User: The target is the VRR-NUC domain-containing protein from a Spirochaetales bacterium.

Target sequence: MEQKQRNLFQSSSNSASSDNPSGFNPMRWDCEKRGCFNIKRRPKIEEFAGCFPGQISFGDVDGIVEINGKGLMLEWKTSNGKLPMGQRIMYERLSKSGLMTIIVIVGNAETMECSEFAFFHLGRFHGFKKGDLSKIKEVIKAWVKKTKPG

Starting minibinder: SEPREALRAARRSPRFRRRFIEQAGDDGQAQFDALFALVDSDDADDDDLLFIAGILAVYGDDVFDELIDVLRESGFDEVAQAFIDFVDDVRS

A model of the two together, with the target as the first chain:
Amino acid sequence: MEQKQRNLFQSSSNSASSDNPSGFNPMRWDCEKRGCFNIKRRPKIEEFAGCFPGQISFGDVDGIVEINGKGLMLEWKTSNGKLPMGQRIMYERLSKSGLMTIIVIVGNAETMECSEFAFFHLGRFHGFKKGDLSKIKEVIKAWVKKTKPG
Amino acid sequence: SEPREALRAARRSPRFRRRFIEQAGDDGQAQFDALFALVDSDDADDDDLLFIAGILAVYGDDVFDELIDVLRESGFDEVAQAFIDFVDDVRS
Repeated sequence: MEQKQRNLFQSSSNSASSDNPSGFNPMRWDCEKRGCFNIKRRPKIEEFAGCFPGQISFGDVDGIVEINGKGLMLEWKTSNGKLPMGQRIMYERLSKSGLMTIIVIVGNAETMECSEFAFFHLGRFHGFKKGDLSKIKEVIKAWVKKTKPG
Repeated sequence: SEPREALRAARRSPRFRRRFIEQAGDDGQAQFDALFALVDSDDADDDDLLFIAGILAVYGDDVFDELIDVLRESGFDEVAQAFIDFVDDVRS
């Protein structure tokens, strides 16, 4: 397990395997030539699927931080039109206690141009609203202020 | 709490609600209802209510200014100033 990632939960929601019928995976190509020489060090989380009932398995997380026992989870989307109902229910449940907040950002991950965001807090979905990177940073900073200890 | 009562007053203001929905767009009523449901939640504390004020400022300066005007008109001058101070701190 790489020491560099203990505070950043690195995940790719870029389901690269889903967009190539020939089985070619560009993420594995890039990892092989640059940072992905460690493909043998990346865990195959599908090995844990049998530990869960039904079709439940580990999901990906685009980012997560923790401050004073409270978490902010990032879900990155390239399109604002689809937040699958299962994902919405999961984020509502994860946020219900107030210990986890989820921010959903719609944008281009390569350029960081953002167009919309939404969030989940205290079990409620607060629909997509227009917002650029600067506005999204304001939301994150406001979240940070509410994490301070009593 | 006084911040909770202040936000309830804003929720009841037709002028504020209209301004919010104009800025929020197609799902504006649903977004208003979801955000202000936090105000009534027993699990929300005063820091969550400050967070709501910060989110309202992100919707737009016009929305936040209308919030402040309604709070002052409703007798919540100290809460209005606390929300202004919070948003200024976030933006500093």

Reply: All structures and binding outcomes here are predictions from modelled complexes, not measurements.

User: In the binder, L35 grazes target F119 and H126, D48 bonds with target H121 and K146, and D89 pairs with target K145. Is L35I/D48Q/D89S favourable for binding?

Reply: No, it is predicted to be unfavourable, and no reliable pose emerges. Losing two salt bridges to lysines may contribute, though the substitutions are not separated.

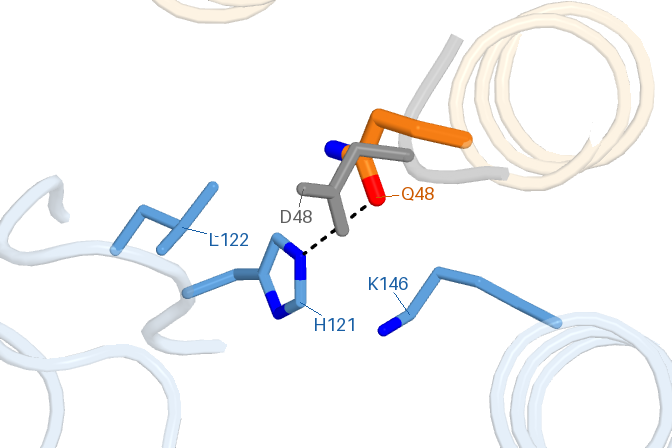
D48Q beside target H121, L122 and K146, with the old side chain gray, the new orange and the target's residues blue. Throughout, dashed lines are the polar contacts of just the one model drawn; a bond that most other predictions lack is treated as absent in the text.

User: Binder A34 skims target R124, F125 and H126, while L38 rests against target L122, R124 and H126. After A34S/L38M, is binding more or less avid?

Reply: Far more avid, by prediction, so this becomes the parent sequence. S34 hydrogen-bonds to target H126 and the F125 backbone, and M38 meets target H121, L122 and H126. The new bonds, methionine's flexibility or both could be responsible.

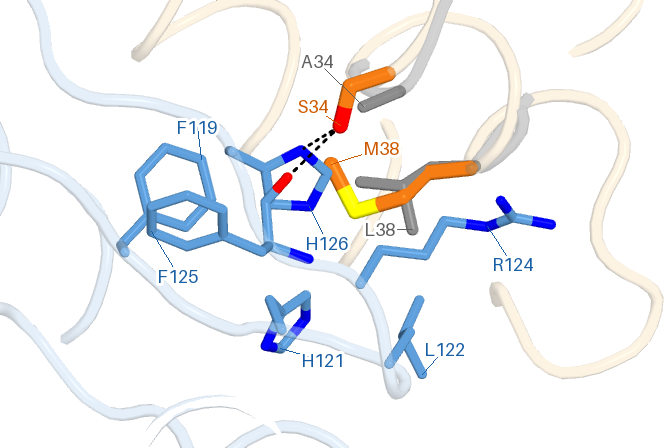
A34S/L38M with target F119, H121, L122, R124, F125 and H126.

User: Binder D47, in helix 4, lies against target K146. Which way does D47S shift affinity?

Reply: Predicted affinity rises, and D47S joins the parent sequence. Serine touches the same lysine, so the contacts do not explain the gain.

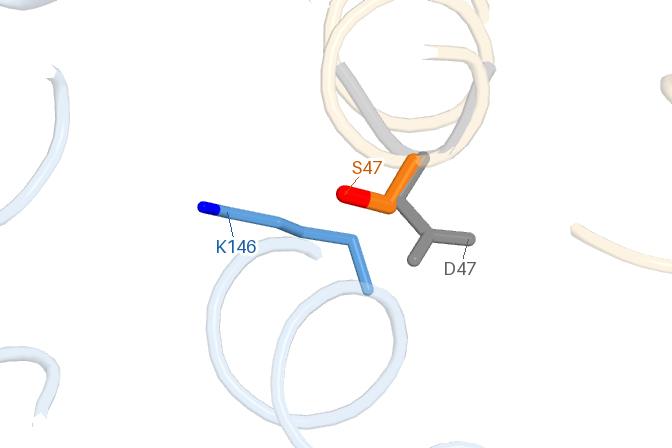
D47S beside target K146.

User: Binder L35 grazes target F119 and H126, Y59 hydrogen-bonds to target H126 and touches K129, and V90 meets target K141, A142 and K145. Would L35N/Y59D/V90W compromise the hold?

Reply: Yes, the modelled hold weakens greatly. N35 bonds to target H126, D59 forms a salt bridge with target K129, and W90 adds target E138. However, binder V58 and R91 lose some packing, suggesting that the new contacts come with a poorer overall fit.

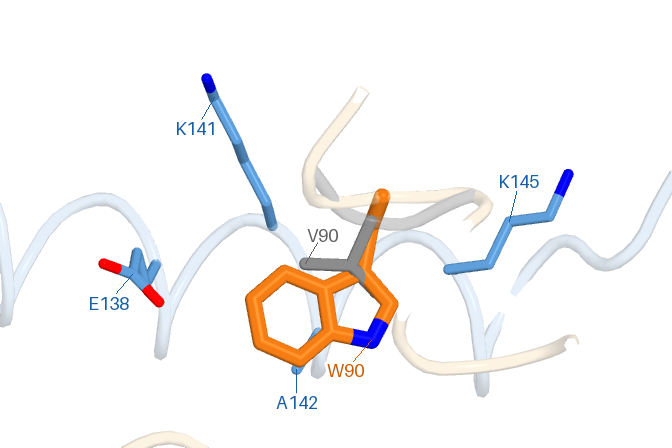
V90W with target E138, K141, A142 and K145.

User: Binder V58 nestles among target F117, K135, E138 and V139. Is V58R likely to make the binder stickier?

Reply: No, it is predicted to be far less sticky, with no dependable pose. A long, charged arginine probably cannot fit this partly hydrophobic niche.

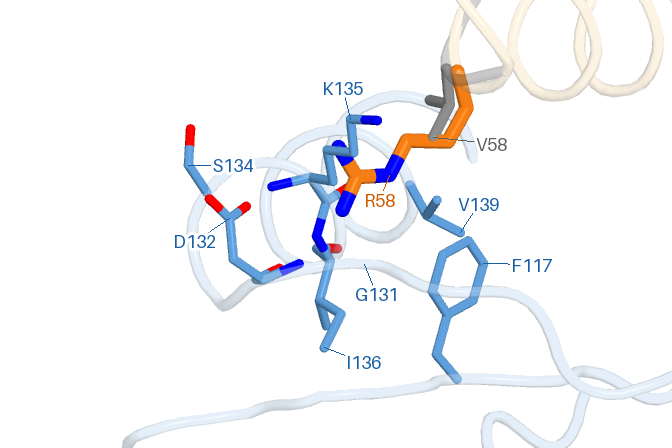
V58R overlaid on the parent's pose, near target F117, K135 and V139.

User: Binder Q31 touches target H126 and bonds to the F128 backbone, A57 brushes target E138, and Y59 engages target H126 and K129. Is Q31R/A57V/Y59W a favourable change?

Reply: No, it is computed to be strongly unfavourable, and its placement is uncertain. All three side chains grow, so crowding or disrupted hydrogen bonds are plausible causes.

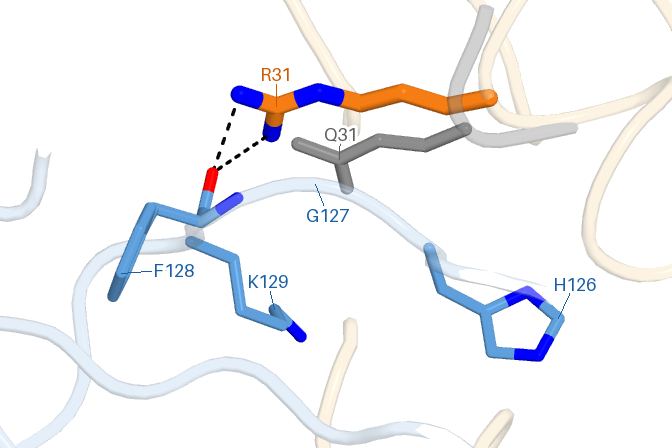
Q31R with target H126, G127, F128 and K129.

User: Binder L35 skims target F119 and H126, I55 presses on target F119 and V139, and F86 covers target A142, K145 and K146. After L35I/I55M/F86Q, is binding more or less avid?

Reply: Much less avid, the prediction suggests, with no trustworthy pose. Polar glutamine may poorly replace a ring lying against alanine and lysine carbons, but the other substitutions could also matter.

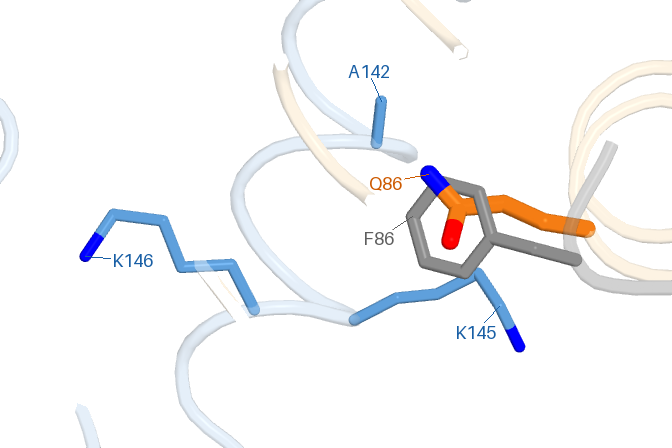
F86Q with target A142, K145 and K146.

User: Binder Q31 and S34 bond to the backbones of target F128 and F125 respectively, and M38 now contacts target F119, H121, L122 and R124. Which way does Q31D/S34A/M38G move affinity?

Reply: Predicted affinity drops sharply. D31 bonds to the target G127 backbone and A34 rests on target H126, but G38 hardly reaches target L122. Losing methionine's packing is one likely contributor.

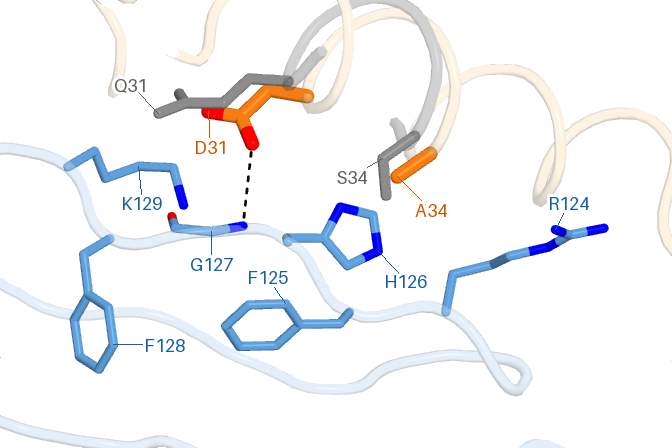
Q31D/S34A along target R124 through K129.

User: Binder F51 sits among target F119, H121, A142, W143 and K146, with I55 against target F119 and V139. Would F51N/I55W compromise the hold?

Reply: Yes, a severe loss is expected, and no convincing pose appears. Asparagine may underfill this hydrophobic patch, while tryptophan may crowd it.

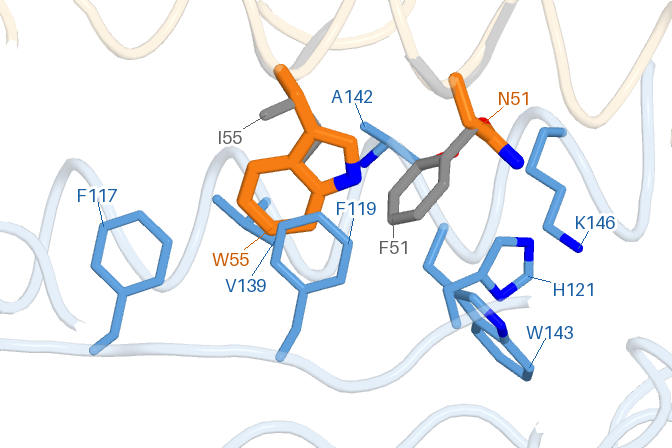
F51N/I55W overlaid on the parent's pose, near target F119, V139, A142 and W143.

User: Binder R91, in helix 6, forms a salt bridge with target E138. Is R91Y likely to make the binder stickier?

Reply: No, far less sticky in the model. Tyrosine still touches that glutamate but cannot pair with its charge, which probably explains much of the loss.

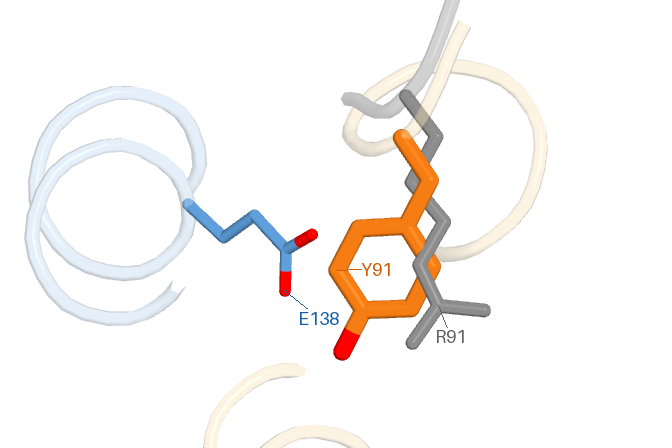
R91Y beside target E138.

User: Binder D42 lies in a loop without lasting target contact. Is D42E favourable?

Reply: It is predicted to be about neutral, so the parent sequence keeps D42. Glutamate preserves the charge and likewise has no steady partner.

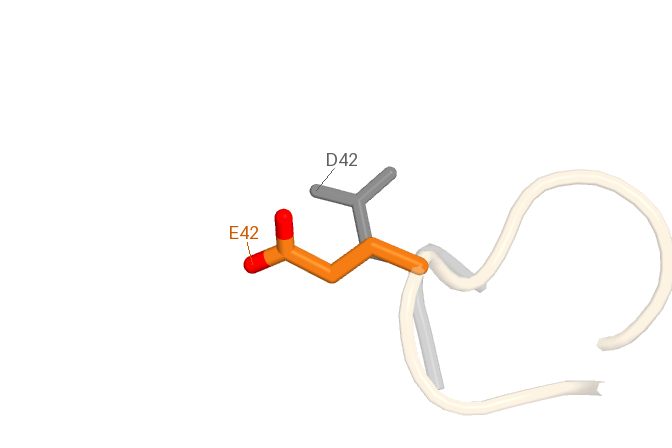
D42E, with no target residue near enough to draw.

User: Binder loop residue D43 brushes target K96, S97 and L122, and I55 contacts target F119 and V139. After D43G/I55L, is binding more or less avid?

Reply: Far less avid, as modelled. G43 grazes target L122 and L55 keeps both partners, but binder F51 loses target F119. Leucine's different branching may disturb neighbouring packing, or glycine may loosen the loop.

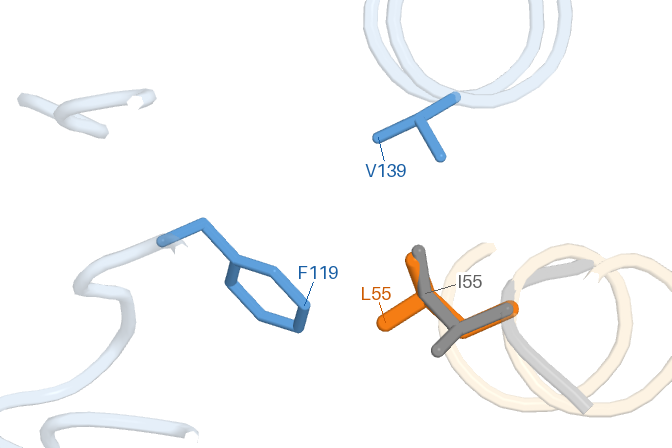
I55L with target F119 and V139.

User: Binder S34 bonds to the target F125 backbone, while D42 and G54 make no consistent contact. Which way does S34A/D42E/G54H shift affinity?

Reply: Computed affinity rises, and all three enter the parent sequence. H54, in helix 4, hydrogen-bonds to target E138 and rests against it and A142. A34 gives up the backbone bond and E42 remains unengaged, so histidine filling unused space is a plausible explanation, though no variant isolates it.

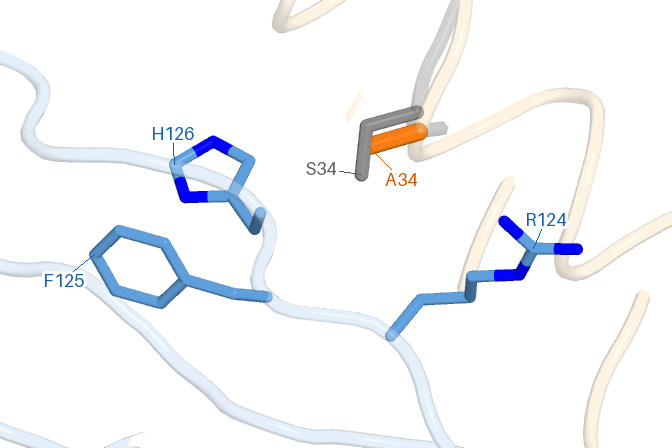
S34A with target R124, F125 and H126.

User: Binder M38 spans target F119, H121, L122, R124 and H126, D43 touches target S97, and D48 engages target H121, L122 and K146. Would M38L/D43R/D48F compromise the hold?

Reply: Yes, the predicted hold is much weaker, without a reliable pose. Phenylalanine cannot replace D48's hydrogen bond and salt bridge, though losing methionine or placing arginine near target K96 could also hurt.

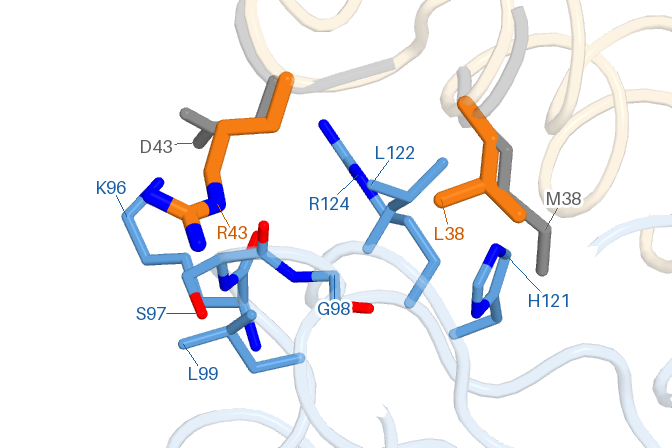
M38L/D43R overlaid on the parent's pose, near target K96, S97, H121, L122 and R124.

User: With binder M38 on that same patch, is M38I alone likely to make the binder stickier?

Reply: No, it is expected to be far less sticky. I38 keeps target H121, L122 and H126 but loses F119 and R124, and binder Y59 loses its hydrogen bond. The shorter, branched side chain apparently lacks methionine's reach.

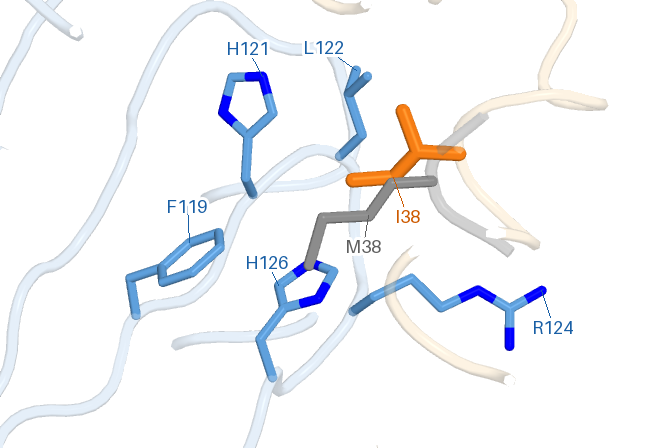
M38I with target F119, H121, L122, R124 and H126.

User: Binder S47 touches target K146, Y59 bonds to target H126 and leans on K129, and F64, in helix 5, has no regular target contact. Is S47D/Y59F/F64E favourable?

Reply: No, it is predicted to be highly unfavourable. D47 still touches target K146 but reverses an earlier gain, and F59 keeps target K129 without the hydrogen bond. E64 stays off the interface, where its charge might unsettle the binder's fold.

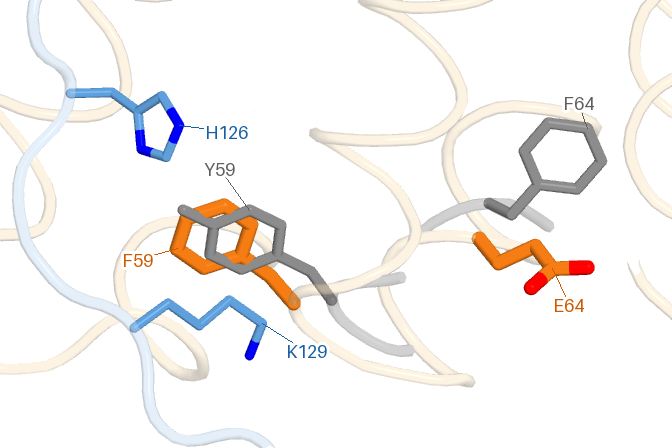
Y59F/F64E with target H126 and K129.

User: Which variant is best overall?

Reply: The one carrying L38M/D42E/D47S/G54H, with position 34 back to alanine. It is predicted to bind far better than the start, and its interface is modelled with confidence.

Final sequence: SEPREALRAARRSPRFRRRFIEQAGDDGQAQFDALFAMVDSEDADDSDLLFIAHILAVYGDDVFDELIDVLRESGFDEVAQAFIDFVDDVRS

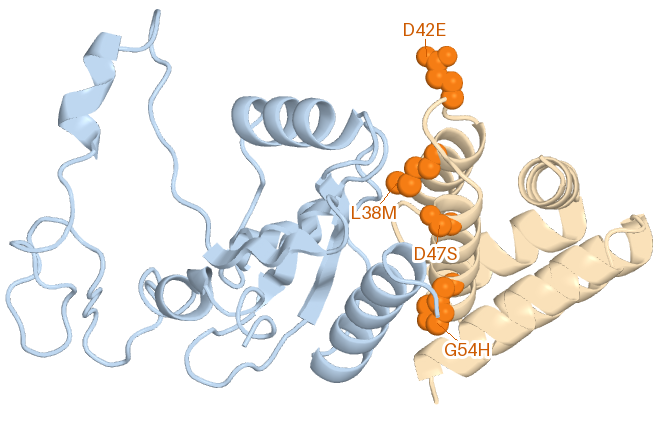
The final complex, with the target pale blue, the binder pale orange and side chains differing from the start as orange spheres.

User: What does this target want from a binder?

Reply: The predictions favour a hydrophobic centre, with binder F51, I55 and a compact V58 covering target F117, F119, V139 and W143. Beside it, a long, flexible M38 reaches the target loop from H121 to H126, and aromatic F86 lies along target A142, K145 and K146.

Around the rim, they favour complementary charges: binder R91 for target E138, and probably D48 and D89 for target K146 and K145. Serine is preferred to aspartate at binder position 47. Binder Q31, H54 and Y59 supply hydrogen bonds to the target's F128 backbone, E138 and H126, respectively.

Single substitutions argue against arginine at 58, isoleucine at 38 and tyrosine at 91. Combined ones suggest, less directly, avoiding polar replacements for the interface aromatics, reshaping I55 or removing the acids that pair with the target's lysines.